# Designing an antibody Fv against a bacterial DUF4440 domain-containing protein

The target, a bacterial DUF4440 domain-containing protein: MDARLAARELRALEPIFHRSAAGSPRSAFEAMVDEQYWEVGASGAVYEREFVLDVVEERHRGEPEDRGLHVDDFAVRLLEGDTWLVTYALLQDERHSRRSTIWQRRGERWVALYHQGTLS

The starting Fv, numbered sequentially along each chain: VH: QVQLVQSGAEVKKPGSSVKVSCKASGYTFTDHVHHWVRQAPGQGLEWIGVILPGYDFLAYNQKFKGRATITADKSTSTAYMELSSLRSEDTAVYYCARVGPPRSSFYYSMLVWGQGTLVTVSS VL: QIQLTQSPSSLSASVGDRVTITCSASSSSDRFYWYQQKPGKAPKAWIYKISNLHSGVPSRFSGSGSGTDYTLTISSLQPEDFATYYCQQSDSMRRTFGGGTKVEIK

Every structure and every effect on binding described here is predicted by computation, not measured.

## The heavy-chain loops around target F51 and V55

Trial 1 makes the heavy-chain change F57L in CDR-H2, where the phenylalanine rests against V55, E58 and R59 of a target helix. The variant is predicted to bind more tightly and becomes the running best. Leucine keeps the contacts with V55 and E58, while neighboring heavy-chain D56 gains a backbone hydrogen bond to target R59 and a salt bridge with target R67. The smaller side chain may let the loop settle differently.

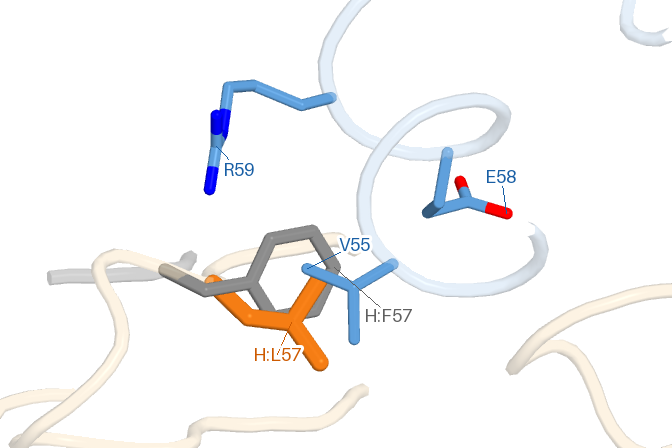
Heavy-chain F57L beside target V55, E58 and R59, with the old side chain gray, the new one orange and target residues blue. Here and below, any dashes link polar atoms that lie close in one sampled model; the text goes by what most predictions agree on, which may be fewer bonds.

Trial 2 tests heavy-chain Y55L. The tyrosine touches target E39 and V55, hydrogen-bonds to E39 and has a backbone hydrogen bond to R59. Computed binding is about the same, and the running best stands. Leucine meets target Y47 and V55, but the tyrosine's hydrogen bonds disappear, as do the new bonds of heavy-chain D56. Nonpolar contact may roughly offset these losses.

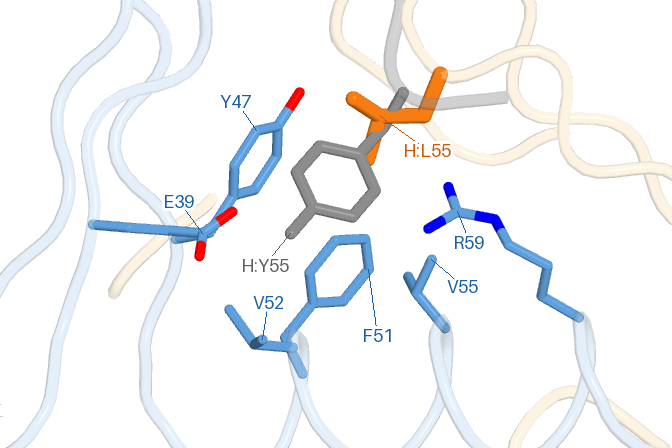
Heavy-chain Y55L among target E39, Y47, F51, V55 and R59.

Trial 3 combines heavy-chain L52V+Y55L+R103S+S105R. L52 lies against target F51, and Y55 has the contacts just described. In CDR-H3, R103 touches target V46 and pairs with target E48, while S105 has no stable partner. The combination scores above the running best and replaces it.

Heavy-chain L55 now nestles among target Y47, F51 and V55, while heavy-chain V52 only grazes F51. Heavy-chain S103 keeps the V46 contact without the salt bridge, R105 stays free, and P102 gains a hydrogen bond between its backbone and that of target E48. Hydrophobic fit and backbone pairing may both help, but no single change can be credited.

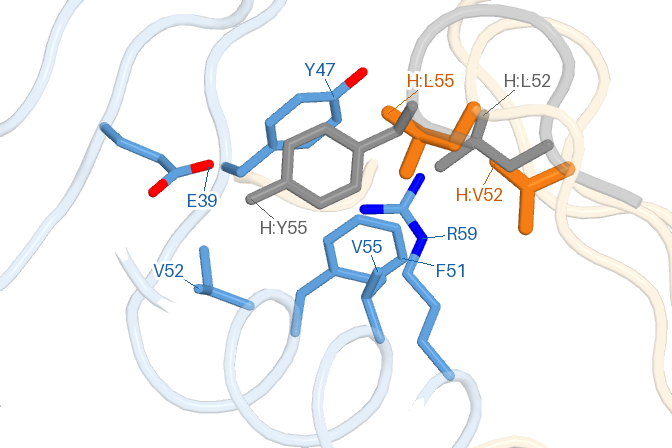
Heavy-chain L52V+Y55L with target E39, Y47, F51, V55 and R59.

Trial 4 introduces heavy-chain V33T in CDR-H1, where valine contacts target F51. Predicted binding hardly moves, so valine stays. Threonine has a similar shape but only brushes the ring, which suggests that this contact can loosen at little cost.

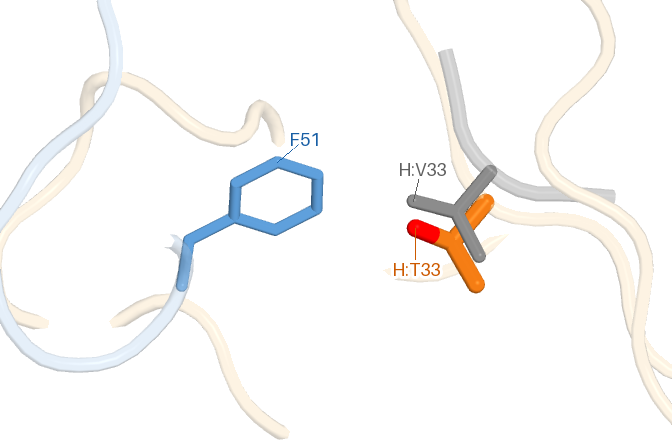
Heavy-chain V33T next to target F51.

## CDR-H3 and the light chain near target E50 and D54

Trial 5 pairs heavy-chain Y107A + light-chain R31I. The tyrosine has no steady target contact in this model, whereas the arginine forms salt bridges with target E50 and D54 and sits near the like-charged target R26. Computed binding goes down, and the pair is dropped. Neither new residue engages the target, and either change could be responsible.

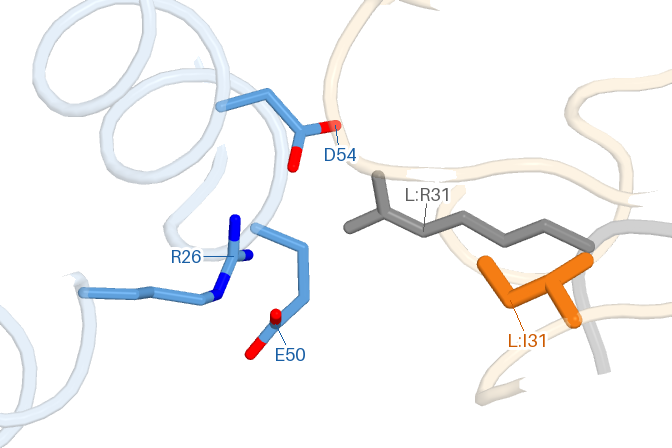
Light-chain R31I with target R26, E50 and D54.

Trial 6 makes heavy-chain Y107A + light-chain R95M, at positions without lasting target contacts. The pair is predicted to destabilize the complex and is not kept. The replacements also lack contacts, but heavy-chain P102 loses its backbone bond to target E48, and light-chain R94 no longer leans on target R61. An indirect effect on loop shape is plausible.

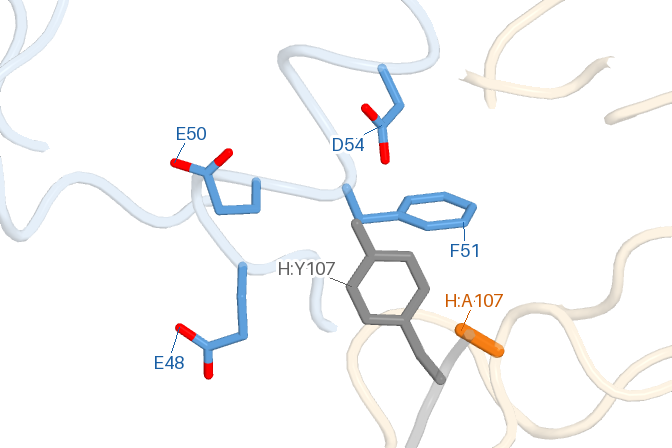
Heavy-chain Y107A near target E48, E50, F51 and D54.

Trial 7 tests light-chain R31V alone, again replacing the partner of target E50 and D54. It scores level with the running best, which is retained. Valine makes no steady contact, so the salt bridges seem to bring little net benefit, perhaps because repulsion from target R26 offsets them. This casts suspicion on heavy-chain Y107A in trial 5, although valine is not isoleucine.

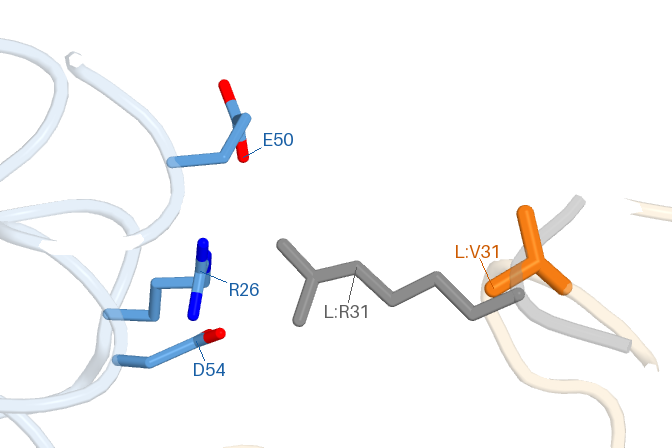
Light-chain R31V with target R26, E50 and D54.

Trial 8 makes heavy-chain V99T+F106D, at CDR-H3 positions that do not steadily touch the target. Computed binding goes up, and this design becomes the running best. Neither new residue finds a target partner, so direct contacts do not explain the gain. The more polar side chains may alter the loop's preferred shape.

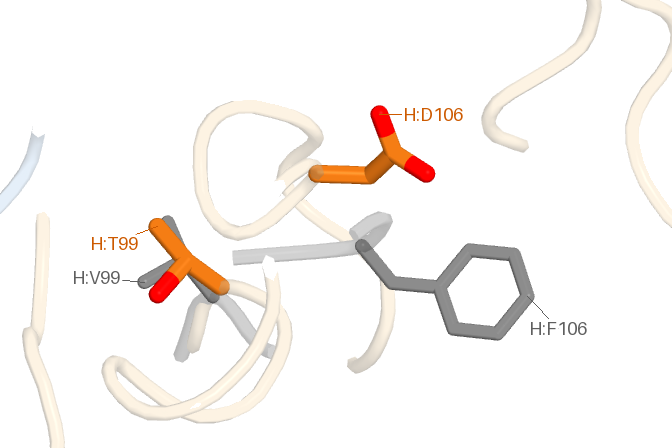
Heavy-chain V99T+F106D, with no target residue close enough to be drawn.

Trial 9 removes a hydroxyl with heavy-chain Y107F. In the current running best, this tyrosine lies against target F51 and hydrogen-bonds to target D54. Predicted binding is essentially unchanged, and tyrosine stays. Phenylalanine holds neither contact steadily, so the hydrogen bond appears dispensable.

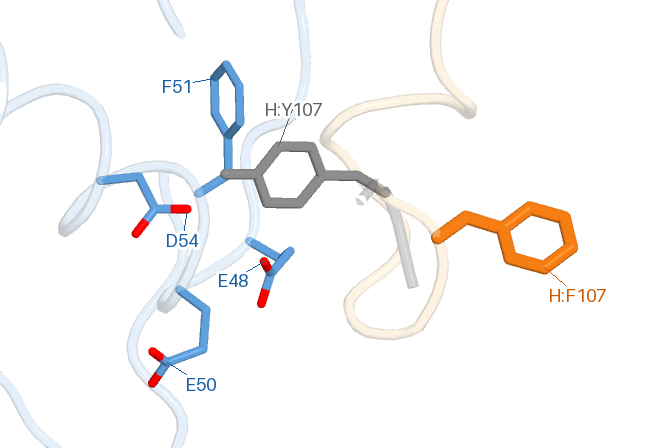
Heavy-chain Y107F near target E48, E50, F51 and D54.

## Both chains along the target helix and its surroundings

Trial 10 combines heavy-chain L57F+S104R+Y107F with light-chain S92Y. Heavy-chain L57 touches target V55 and E58, S104 grazes target E48, and Y107 meets target F51 and D54. Light-chain S92 hydrogen-bonds to the backbone of target D54. The variant is predicted to bind more weakly and is set aside.

Light-chain Y92 spreads across target R26, D54, E57 and R61 but lacks the backbone bond. Heavy-chain F57 reaches target R59, R104 still only grazes E48, and both F107 and L55 lose contact with F51. A broader footprint need not mean a better fit, though the cause is not isolated.

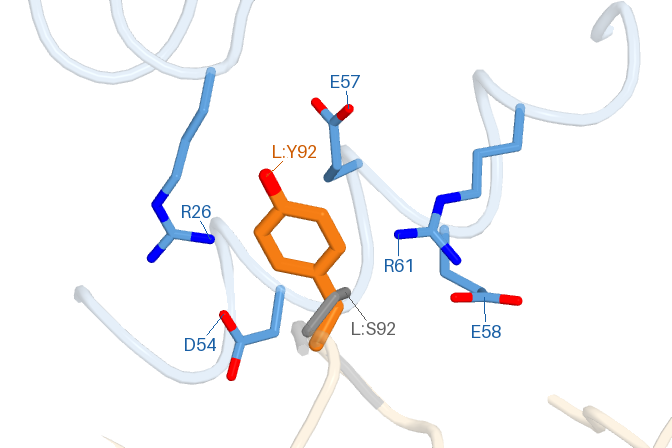
Light-chain S92Y with target R26, D54, E57, E58 and R61.

Trial 11 tests heavy-chain L57F+Y107A, replacing the leucine on target V55 and E58 and the tyrosine on target F51 and D54. It roughly ties with the running best, which stands. Alanine loses the tyrosine's contacts, while phenylalanine adds target R59, heavy-chain V52 meets target F51, and heavy-chain D56 pairs with target R95. Gains and losses may cancel.

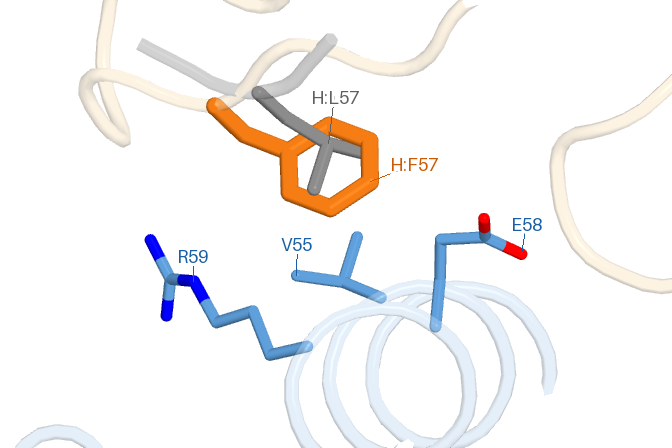
Heavy-chain L57F beside target V55, E58 and R59.

Trial 12 isolates heavy-chain Y107A, removing the ring that meets target F51 and D54. The change scores below the running best and is discarded. Alanine makes no lasting contact, heavy-chain L55 slips off target F51, and heavy-chain P102 loses its backbone bond to target E48. Since phenylalanine is tolerated without steady contacts, the ring probably helps by supporting the surrounding loops.

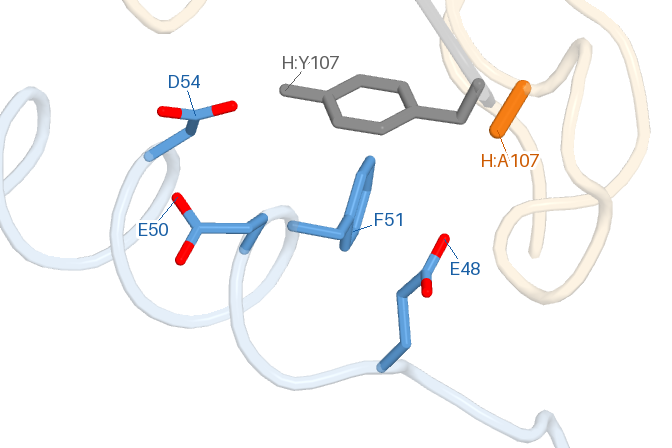
Heavy-chain Y107A with target E48, E50, F51 and D54.

Trial 13 makes heavy-chain D31N+L58T+R105S+Y107A. D31 rests on target A45, L58 and R105 skim target E58 and E48 respectively, and Y107 meets target F51 and D54. Computed binding holds about steady, and the running best is kept. Asparagine preserves the A45 contact, threonine and serine have no stable partner, and alanine just brushes F51. Light-chain S92 gains a hydrogen bond to target E57, which may help compensate for the missing ring.

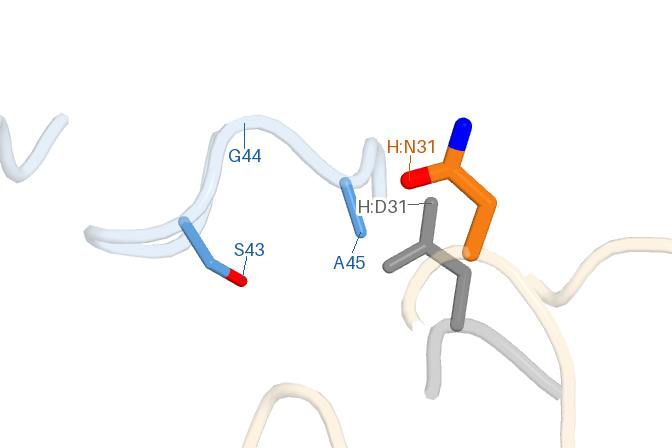
Heavy-chain D31N beside target S43, G44 and A45.

Trial 14 joins heavy-chain A59H+Y107S with light-chain R31N+S92L. Heavy-chain A59 touches target E58, and Y107 meets target F51 and D54. Light-chain R31 pairs with target E50 and D54, and S92 bonds to the D54 backbone. Together the changes are predicted to destabilize the complex, and none is kept.

Histidine still touches E58, but the new serine and asparagine lose their predecessors' contacts. Light-chain L92 trades the backbone bond for contact with target D54, E57, E58 and R61. Losing the aromatic ring and placing leucine among charged residues are both plausible costs.

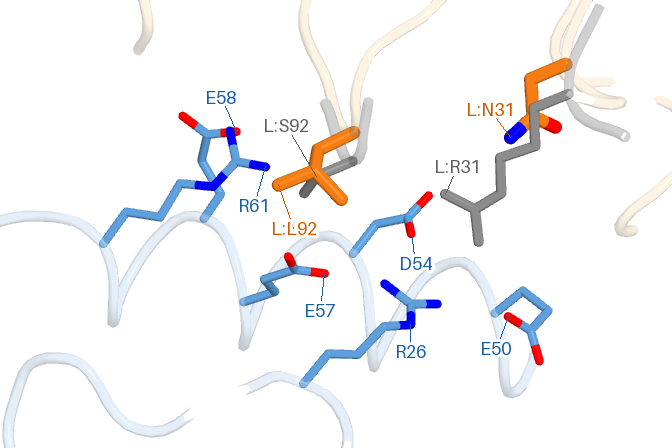
Light-chain R31N+S92L with target R26, E50, D54, E57, E58 and R61.

## The whole interface

The overall best is the design from trial 8, which carries heavy-chain L52V+Y55L+F57L+V99T+R103S+S105R+F106D and an unchanged light chain. It scores far above the start, and its interface is predicted with confidence.

Its sequence: VH: QVQLVQSGAEVKKPGSSVKVSCKASGYTFTDHVHHWVRQAPGQGLEWIGVIVPGLDLLAYNQKFKGRATITADKSTSTAYMELSSLRSEDTAVYYCARTGPPSSRDYYSMLVWGQGTLVTVSS VL: QIQLTQSPSSLSASVGDRVTITCSASSSSDRFYWYQQKPGKAPKAWIYKISNLHSGVPSRFSGSGSGTDYTLTISSLQPEDFATYYCQQSDSMRRTFGGGTKVEIK

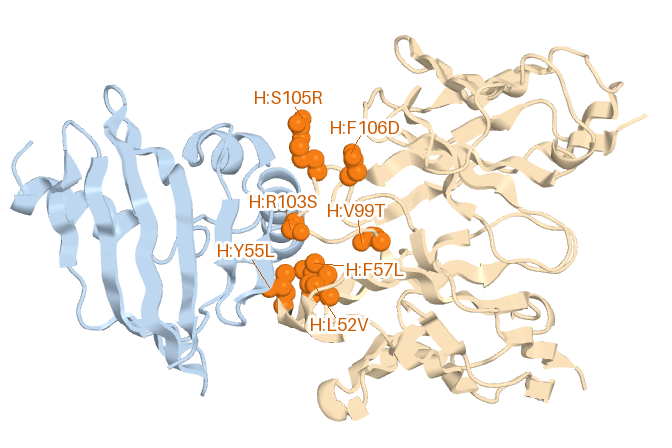
The final complex, with the target pale blue, the binder pale orange and side chains that differ from the start as orange spheres.

The predictions favor compact nonpolar side chains over target Y47, F51 and V55, supplied by heavy-chain V33, L55, L57 and P102 and light-chain M93. Of these, only L57 shows a benefit as a single change. In the favored design, heavy-chain P102 and S103 also pair backbone to backbone with target E48 and V46, and polar residues at heavy-chain 99 and 106 help as a pair without direct contact.

At the charged rim, light-chain D91 and R94 pair with target R61 and E58, although neither is tested, while the salt bridges of light-chain R31 appear optional. The predictions favor an aromatic ring at heavy-chain 107, since designs with a small residue there at best break even. More tentatively, they favor serine at light-chain 92 and avoiding bulk there, as both combinations with a larger residue are predicted to bind more weakly.